# A nanobody against a DUF3240 protein

The starting design is a 123-residue nanobody that sits across loops and helix ends of its target, a DUF3240 domain-containing protein from a Spirochaetaceae bacterium.

Target sequence: MDVTRTEIIANRALEEDIIERLREHGVPPLYTKVPAVHGAGSSGERHGDHVWPEENVLFLFYTDGAVARTIVDVVRSIKRQYPDTGVKLYQYQVDAIVL

Starting nanobody: QVQLQESGGGLVQAGGSLRLSCAASGQTFNVVYMGWFRQAPGKEREFVALISLSSGSTYYADSVQGRFTISRDNAETTVYLQMNSLKPEDTAVYYCAAYQLDPKYPYILYRYWGQGTQVTVSS

Structure prediction before any mutation:
Amino acid sequence: MDVTRTEIIANRALEEDIIERLREHGVPPLYTKVPAVHGAGSSGERHGDHVWPEENVLFLFYTDGAVARTIVDVVRSIKRQYPDTGVKLYQYQVDAIVL
Amino acid sequence: QVQLQESGGGLVQAGGSLRLSCAASGQTFNVVYMGWFRQAPGKEREFVALISLSSGSTYYADSVQGRFTISRDNAETTVYLQMNSLKPEDTAVYYCAAYQLDPKYPYILYRYWGQGTQVTVSS
């Protein structure tokens, strides 16, 4: 079975925009979302100013290739609107093992 | 293996209405969402409307919000798109889509397409 795993790692501030953009691209809200906390000690603290730890969210999708390509388009639309805000996408080809 | 058959396309004057239908057949177990996309000449396929077959929740592209209504047949895996107040920019081939969860691994999502039906809105 040809399965693509897609990961979106984004600043928590973009969480609702990603959800809305998935909807705007017709992707059903069928994913796993994992909240993540970016810990203290980021390089920003070494500049001596007020620095808040970044919180990121992780969206996980397992889909066929066509849906995976649609998710890439979602991330591209986010980058166009927020070019300076961190969002990363990784894709993997995986096998779904029948148990 | 989900097969989708669209119907109801045609030519209509601006301001008019059309109703599209899409029937899913084959292995329709775990089809959980159905919807519509459209593709105008020289443009990429774009989202129009989506409906959950379990909850009935609906989602629309901004460009059609308030003019188009997606609905489902209570009995089967059939969906309709009622298109009102049609504009020339609605001219496109309309494709039915179905989203199916893998029956054994229901976190894996597949999408199927119909062959499309032409909608032409004349001014």

Numbering is sequential along each chain, without an antibody scheme. The binder's CDR1, CDR2 and framework cover the target from Arg23 to Leu30. Its CDR3 pairs backbone to backbone with target Tyr62 and Asp64 and reaches both ends of the target chain. All structures and outcomes here are computed predictions, with no measured affinities behind them.

Each round makes substitutions in the parent, the best binder so far. Because they arrive together, their individual effects can only be inferred.

## The CDR loops and the target's chain ends

Round 1 puts tryptophan in place of Tyr33, glutamine in place of Tyr59, valine in place of Ile108 and glutamine in place of Tyr110. On the target, the old residues touch, respectively, Pro28 to Leu30, Arg23, Val3 and Tyr62, and Met1 and Asp64. Does this compromise binding relative to the parent?

Prediction: No, it is an improvement, and the variant becomes the parent. All four positions keep their partners, Val108 adds target Met1 and Thr63, and the backbone of binder Tyr60 gains a hydrogen bond to target Arg23. The broader tryptophan may cover the prolines better, while the smaller valine may settle closer.

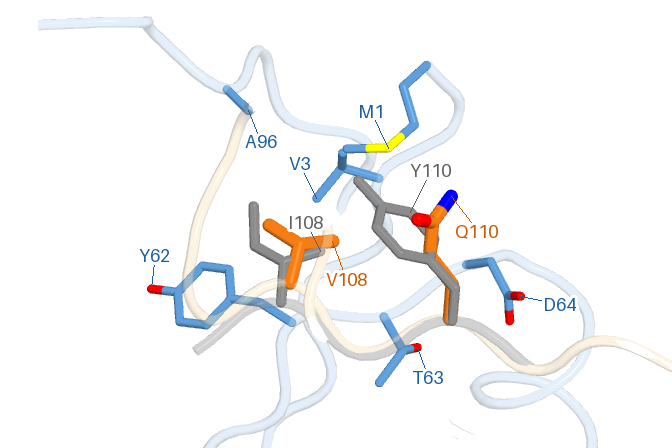
Valine in place of Ile108 and glutamine in place of Tyr110 near target Met1, Val3 and Asp64, with old side chains gray, new ones orange and target residues blue. These views use one predicted model apiece and draw its polar contacts as dashes; only those that persist from model to model count as bonds in the text.

Round 2 puts leucine in place of Val32, tyrosine in place of Asp102 and leucine in place of Tyr105. The first two graze target Leu30 and Met1, respectively, while Tyr105 lies against target Met1 and Ala96 to Val98. How does this variant fare against the target?

Prediction: It fares worse than the parent. Tyr102 rests on target Met1, but Leu32 finds no lasting partner and Leu105 keeps only target Ala96 and Val98. A flat ring may cover this nonpolar patch better.

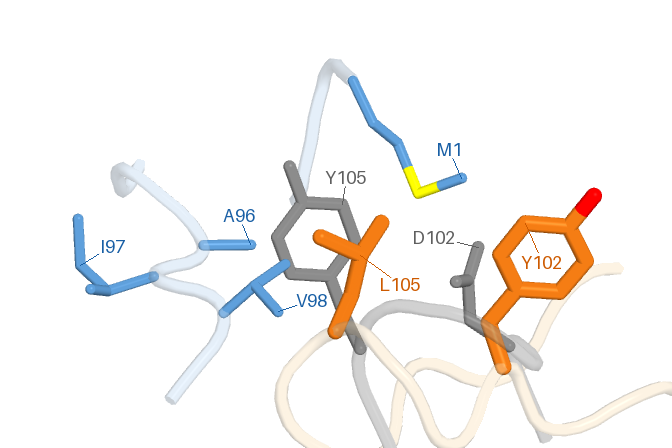
Leucine in place of Tyr105 and tyrosine in place of Asp102, with target Met1 and Ala96 to Val98.

Round 3 puts aspartate in place of Phe29, which has no lasting target contact, and phenylalanine in place of Tyr105, which spans the target's chain ends. Would the complex be more or less stable?

Prediction: More stable, and both substitutions carry forward. Phe105 keeps target Ala96 to Val98 but leaves Met1, suggesting that the hydroxyl is dispensable. Asp29 stays off the interface, and the contacts do not explain the gain.

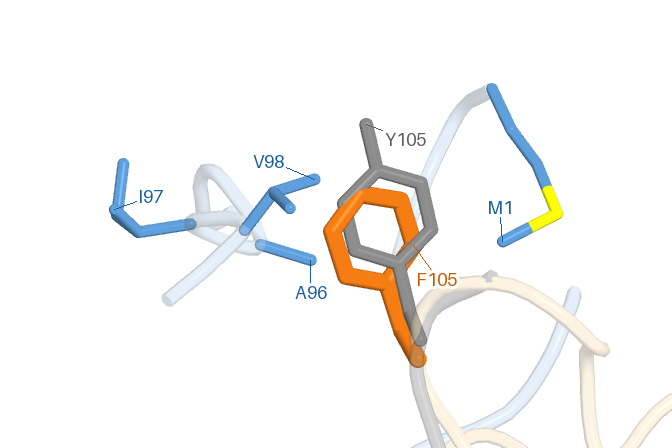
Phenylalanine in place of Tyr105, with target Met1 and Ala96 to Val98.

## The paired backbone and the proline loop

Round 4 puts glutamine in place of Leu50, isoleucine in place of Val108 and glutamate in place of Leu109. Leu50 touches target Gly26, and Val108 sits among target Met1, Val3, Tyr62 and Thr63. Leu109 meets target Leu30 and supplies the backbone pairing. Does this hurt or help binding?

Prediction: It hurts greatly, and the binder cannot be placed reliably. Bringing polar and charged groups into sites suited to leucine probably costs hydration with little return.

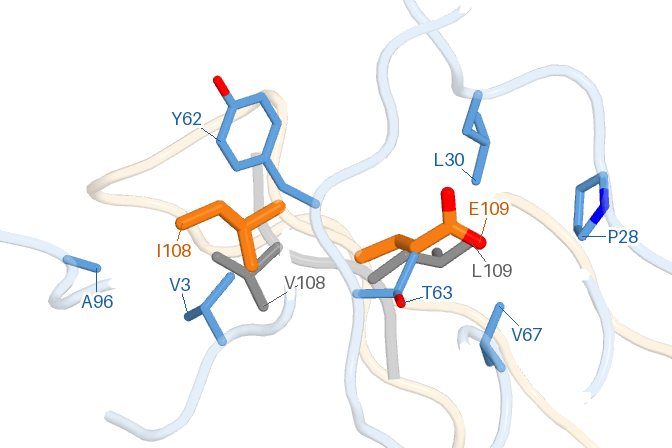
Glutamate in place of Leu109 and isoleucine in place of Val108, near target Val3, Leu30 and Tyr62.

Round 5 puts phenylalanine in place of Trp33 and tyrosine in place of both Gln59 and Gln110. Their respective target partners are Pro28 to Leu30, Arg23, and Met1 with Asp64. Is this a stronger or weaker binder than the parent?

Prediction: Much weaker. All three keep those partners, although binder Phe47 leaves target Arg23 and binder Leu50 shifts from target Gly26 to Pro28. The contacts offer little explanation, but a smaller ring may cover the prolines less fully.

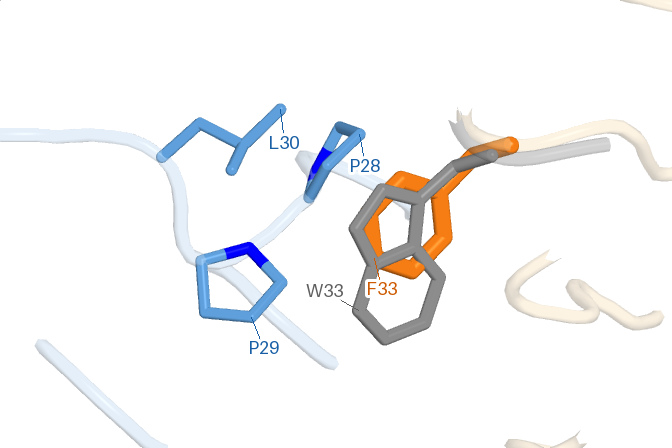
Phenylalanine in place of Trp33, with target Pro28, Pro29 and Leu30.

Round 6 puts valine in place of Tyr99, methionine in place of Tyr107 and tryptophan in place of Val108. Tyr99 hydrogen-bonds to the target's Gly26 backbone and leans on its Pro28. Tyr107 grazes target Tyr62, one of Val108's partners. Does this compromise binding?

Prediction: Yes, severely, leaving no dependable model of the complex. Valine cannot make tyrosine's side-chain hydrogen bond, and tryptophan may crowd the site at binder position 108.

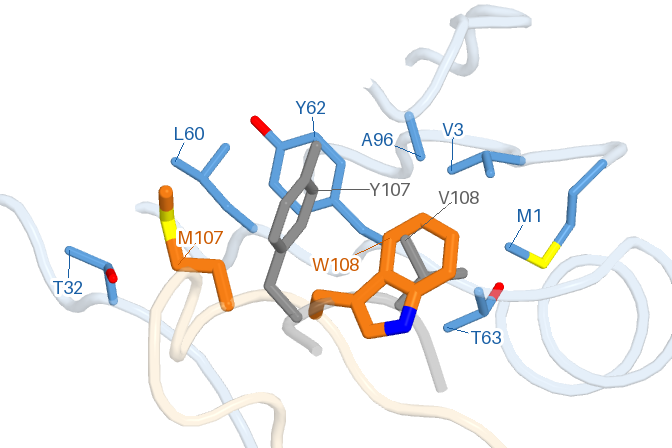
Tryptophan in place of Val108 and methionine in place of Tyr107, near target Val3, Tyr62 and Thr63.

Round 7 puts tyrosine in place of Gln59, which touches target Arg23, and proline in place of Phe105, which covers target Ala96 to Val98. How does this variant compare with the parent?

Prediction: It fares far worse. Tyr59 adds target Pro29, but Pro105 makes no lasting contact, and binder Asp62 loses a salt bridge to target Arg23. Proline removes the aromatic surface and may also distort CDR3.

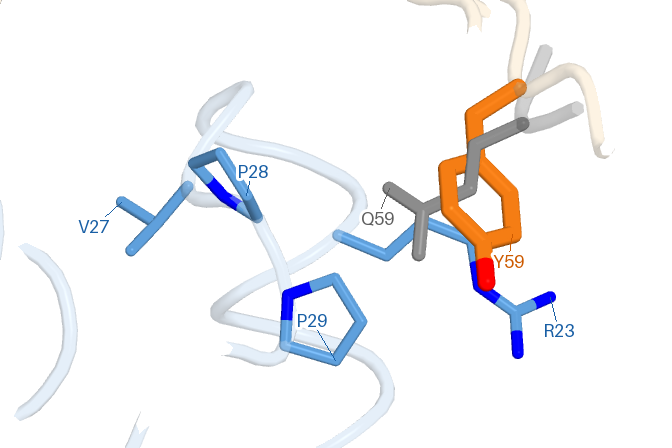
Tyrosine in place of Gln59, with target Arg23 and Val27 to Pro29.

## The target's Thr70 helix and the surrounding loops

Round 8 puts tryptophan in place of Val32, which grazes target Leu30, and leucine in place of Arg111. That arginine touches target Val67 and hydrogen-bonds to target Thr70 and, through its own backbone, Asp64. Would the complex be more or less stable?

Prediction: Much less stable. Leu111 keeps the other contacts but cannot bond to target Thr70. Trp32 finds no lasting partner and may disturb neighboring Trp33, which loses target Leu30.

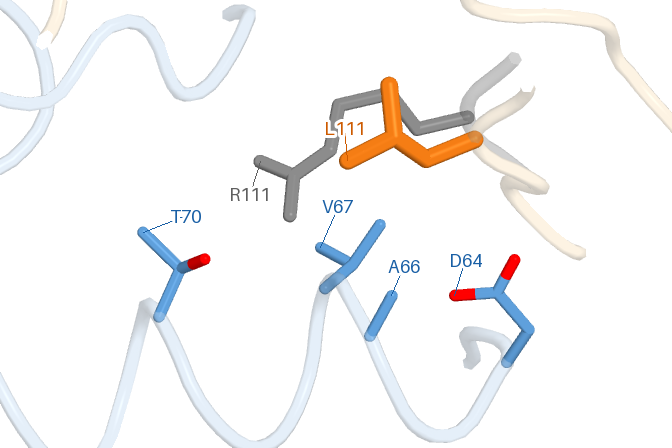
Leucine in place of Arg111, with target Asp64, Val67 and Thr70.

Round 9 puts isoleucine in place of Leu50, tryptophan in place of Tyr99, glutamate in place of Asp102 and tyrosine in place of Phe105. Their respective target partners are Gly26, Gly26 with Pro28, Met1, and Ala96 to Val98. Does this hurt or help binding?

Prediction: It hurts greatly. Packing is retained, and Ile50 even adds target Pro28, but Trp99 lacks the hydrogen bond to target Gly26. That loss is a plausible cause, since it could leave a covered backbone group without a partner.

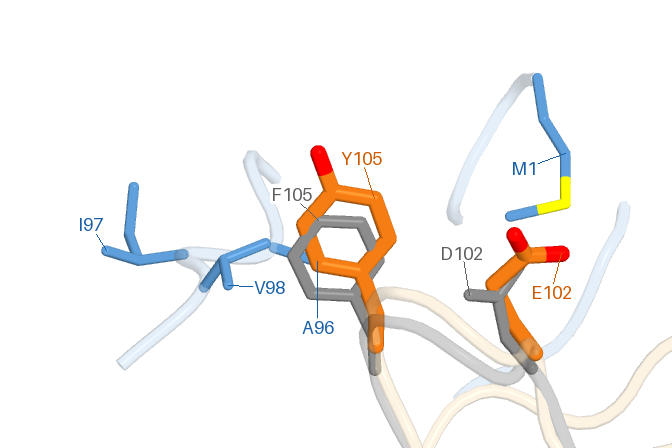
Tyrosine in place of Phe105 and glutamate in place of Asp102, with target Met1 and Ala96 to Val98.

Round 10 puts serine in place of Leu50, methionine in place of Phe105 and leucine in place of Val108. The old residues meet the target at Gly26, Ala96 to Val98, and the patch around Val3 and Tyr62, respectively. Is this binder stronger or weaker?

Prediction: Much weaker. Ser50 falls out of contact, Met105 holds only target Ala96, and Leu108 loses target Tyr62. Thinner packing at several sites probably adds up.

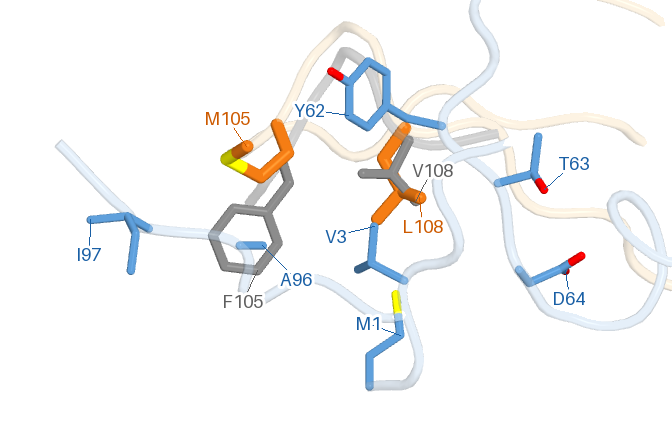
Leucine in place of Val108 and methionine in place of Phe105, near target Val3, Tyr62 and Ala96.

Round 11 puts phenylalanine in place of Tyr107, which brushes target Tyr62, and lysine in place of Arg111, which engages target Asp64, Val67 and Thr70. Does this compromise binding?

Prediction: Yes, it does. Phe107 still brushes its partner, but Lys111 loses the bond to target Thr70, and binder Gln110 leaves target Asp64. Positive charge alone may not replace the reach and hydrogen-bonding geometry of arginine.

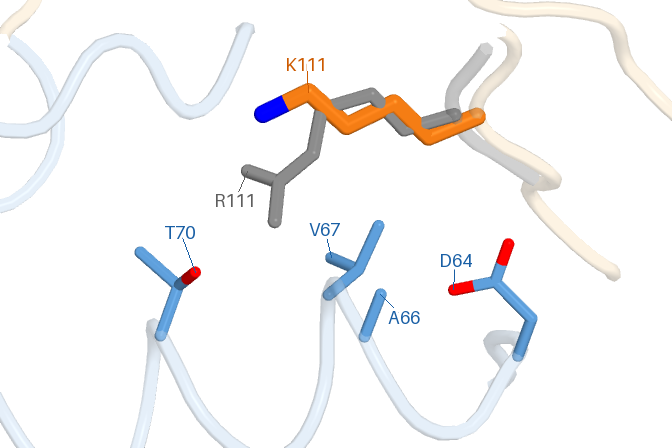
Lysine in place of Arg111, with target Asp64, Val67 and Thr70.

Round 12 puts threonine in place of Val31, arginine in place of Gln100 and alanine in place of Pro106. None of the old residues touches the target consistently. How does this variant fare?

Prediction: It fares better and becomes the parent. Thr31 and Arg100 remain off the interface, while Ala106 meets target Ala96 and Leu109 adds target Thr63. Binder Phe105 gives up target Ala96 and Ile97 and now rests on Met1, which binder Asp102 leaves. Removing proline's backbone constraint may let CDR3 settle more comfortably.

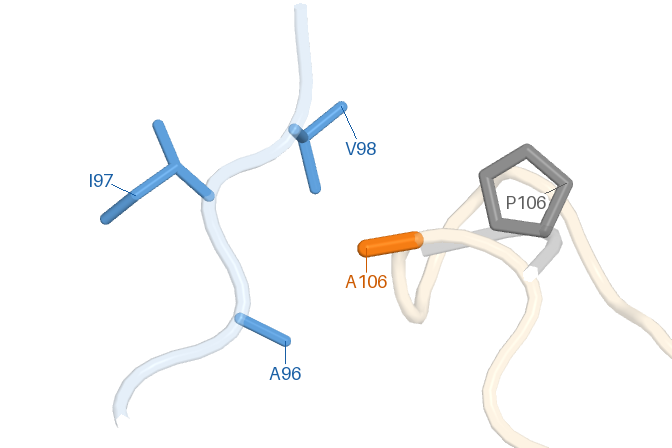
Alanine in place of Pro106, with target Ala96, Ile97 and Val98.

## The nonpolar patches and their polar borders

Round 13 puts leucine in place of Tyr99 and alanine in place of both Val108 and Leu109. Tyr99 engages target Gly26 and Pro28, while the other two together cover target Met1, Val3, Leu30 and Thr63. Would the complex be more or less stable?

Prediction: Much less stable, with no convincing placement of the binder. Alanine can still pair through its backbone, so lost nonpolar bulk and the missing tyrosine hydroxyl are likelier causes.

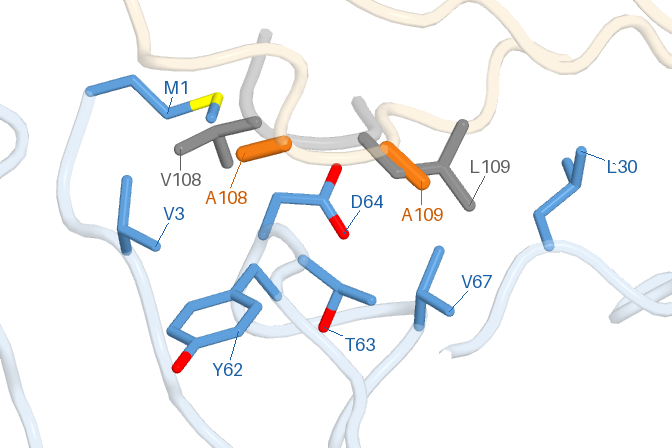
Alanine in place of both Leu109 and Val108, near target Val3, Leu30 and Thr63.

Round 14 puts leucine in place of Trp33, which covers target Pro28 to Leu30, and isoleucine in place of Gln59, which touches target Arg23. Does this hurt or help binding?

Prediction: It hurts greatly, and how the binder sits becomes uncertain. Proline rings stack well on aromatic faces, which leucine lacks, and isoleucine may be a poorer neighbor for the arginine.

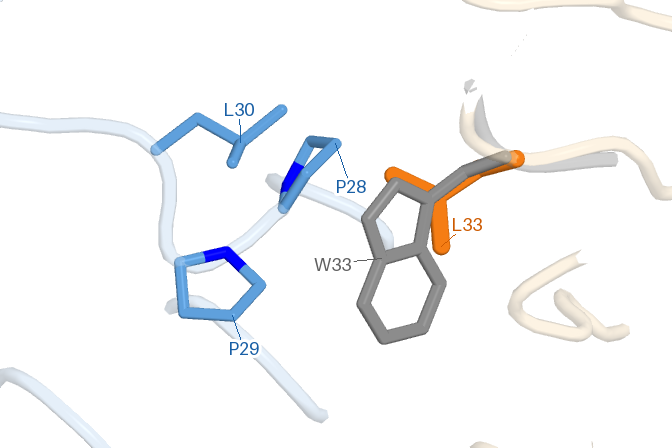
Leucine in place of Trp33, with target Pro28, Pro29 and Leu30.

Round 15 puts threonine in place of Val108, which touches target Met1, Val3 and Thr63, and glutamine in place of Arg111, which engages target Asp64, Ala66, Val67 and Thr70. Is this binder stronger or weaker?

Prediction: Much weaker. Thr108 keeps the same partners but brings a hydroxyl into largely nonpolar surroundings. The shorter Gln111 loses the hydrogen bonds to target Thr70 and the Ala66 backbone. Either could be costly.

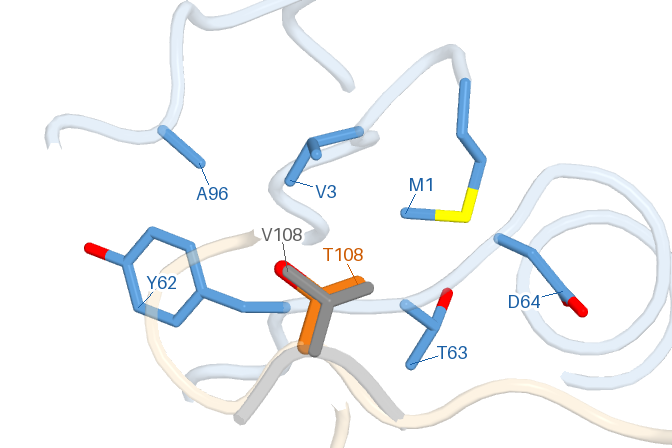
Threonine in place of Val108, near target Met1, Val3 and Thr63.

Round 16 puts valine in place of Trp33, which lies on the target's proline loop, and arginine in place of Phe105, which rests on target Met1. Does this compromise binding?

Prediction: Yes, severely. Arg105 still touches target Met1, but Val33 keeps only target Pro28. Valine seems too small to span the loop, and a charge may suit the methionine poorly.

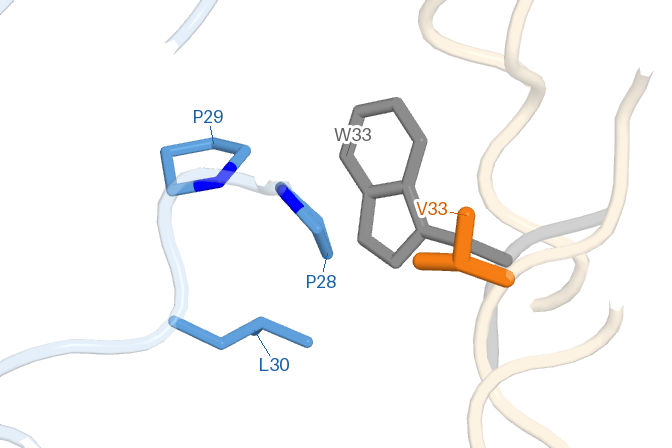
Valine in place of Trp33, with target Pro28, Pro29 and Leu30.

Round 17 puts glutamate in place of Gln59, leucine in place of Pro103 and tyrosine in place of both Gln110 and Arg111. In that order, the old residues touch target Arg23, graze Val98, meet Met1 and Asp64, and bond to the Thr70 helix. How does this variant fare?

Prediction: Far worse, with no trustworthy contacts to inspect. Adjacent tyrosines may crowd the paired backbone while sacrificing arginine's hydrogen bonds.

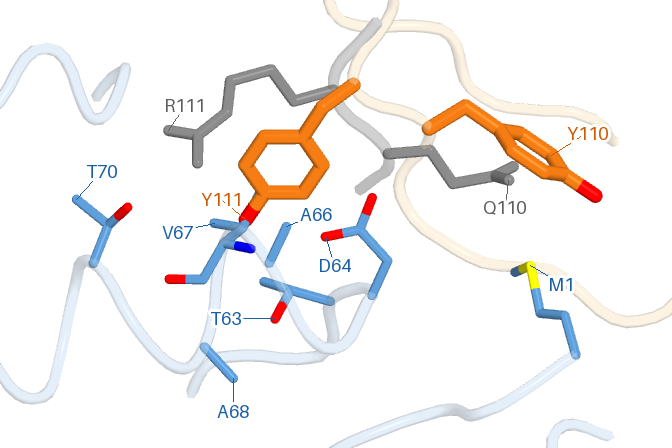
Tyrosine in place of both Arg111 and Gln110, laid onto the parent's pose near target Met1, Asp64 and Thr70.

Round 18 puts glutamate in place of Trp33, asparagine in place of Leu101 and serine in place of Leu109. All three touch target Leu30, Leu101 only faintly. Trp33 also covers the target's prolines, and Leu109 meets its Thr63. Would the complex be more or less stable?

Prediction: Much less stable, and no reliable arrangement emerges. Polar replacements probably strip away the nonpolar cover around target Leu30.

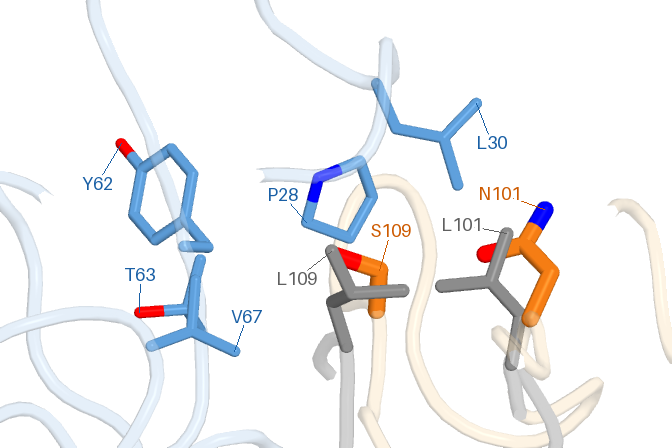
Serine in place of Leu109 and asparagine in place of Leu101, near target Pro28, Leu30 and Thr63.

## What this target wants from a binder

The best design comes from round 12 and also carries the substitutions of rounds 1 and 3. It is predicted to bind far better than the starting design, with a confidently modelled interface.

Final nanobody: QVQLQESGGGLVQAGGSLRLSCAASGQTDNTVWMGWFRQAPGKEREFVALISLSSGSTQYADSVQGRFTISRDNAETTVYLQMNSLKPEDTAVYYCAAYRLDPKFAYVLQRYWGQGTQVTVSS

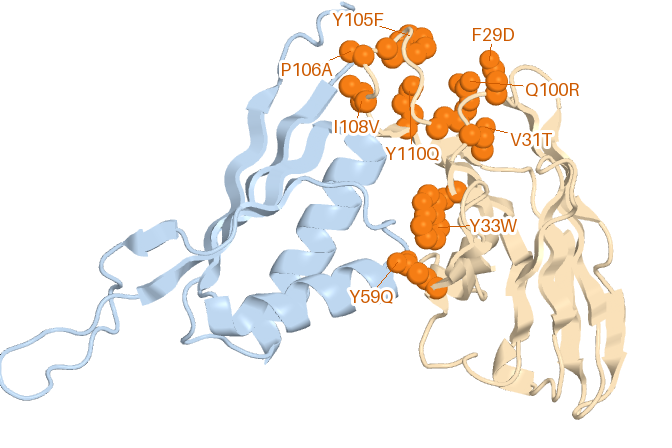
The final complex, with the target pale blue, the binder pale orange and side chains that differ from the start as orange spheres.

The predictions favor aromatic cover for the target's Gly26 to Leu30 loop: binder Trp33 over the prolines and Tyr99 bonding to the backbone, supported by nonpolar Leu50. In CDR3 they favor compact Val108, nonpolar Leu109 with its backbone paired to target Tyr62 and Asp64, and Arg111 reaching target Ala66 and Thr70. Binder Phe105 and Ala106 suit the target's chain ends, and glutamines at binder positions 59 and 110 accompany the better designs, though no substitution is tested alone.

The predictions disfavor variants that shrink binder Trp33, remove the ring at 105, bring bulk or polarity to 108, make 109 small or polar, or give up the side-chain hydrogen bonds of Tyr99 and Arg111.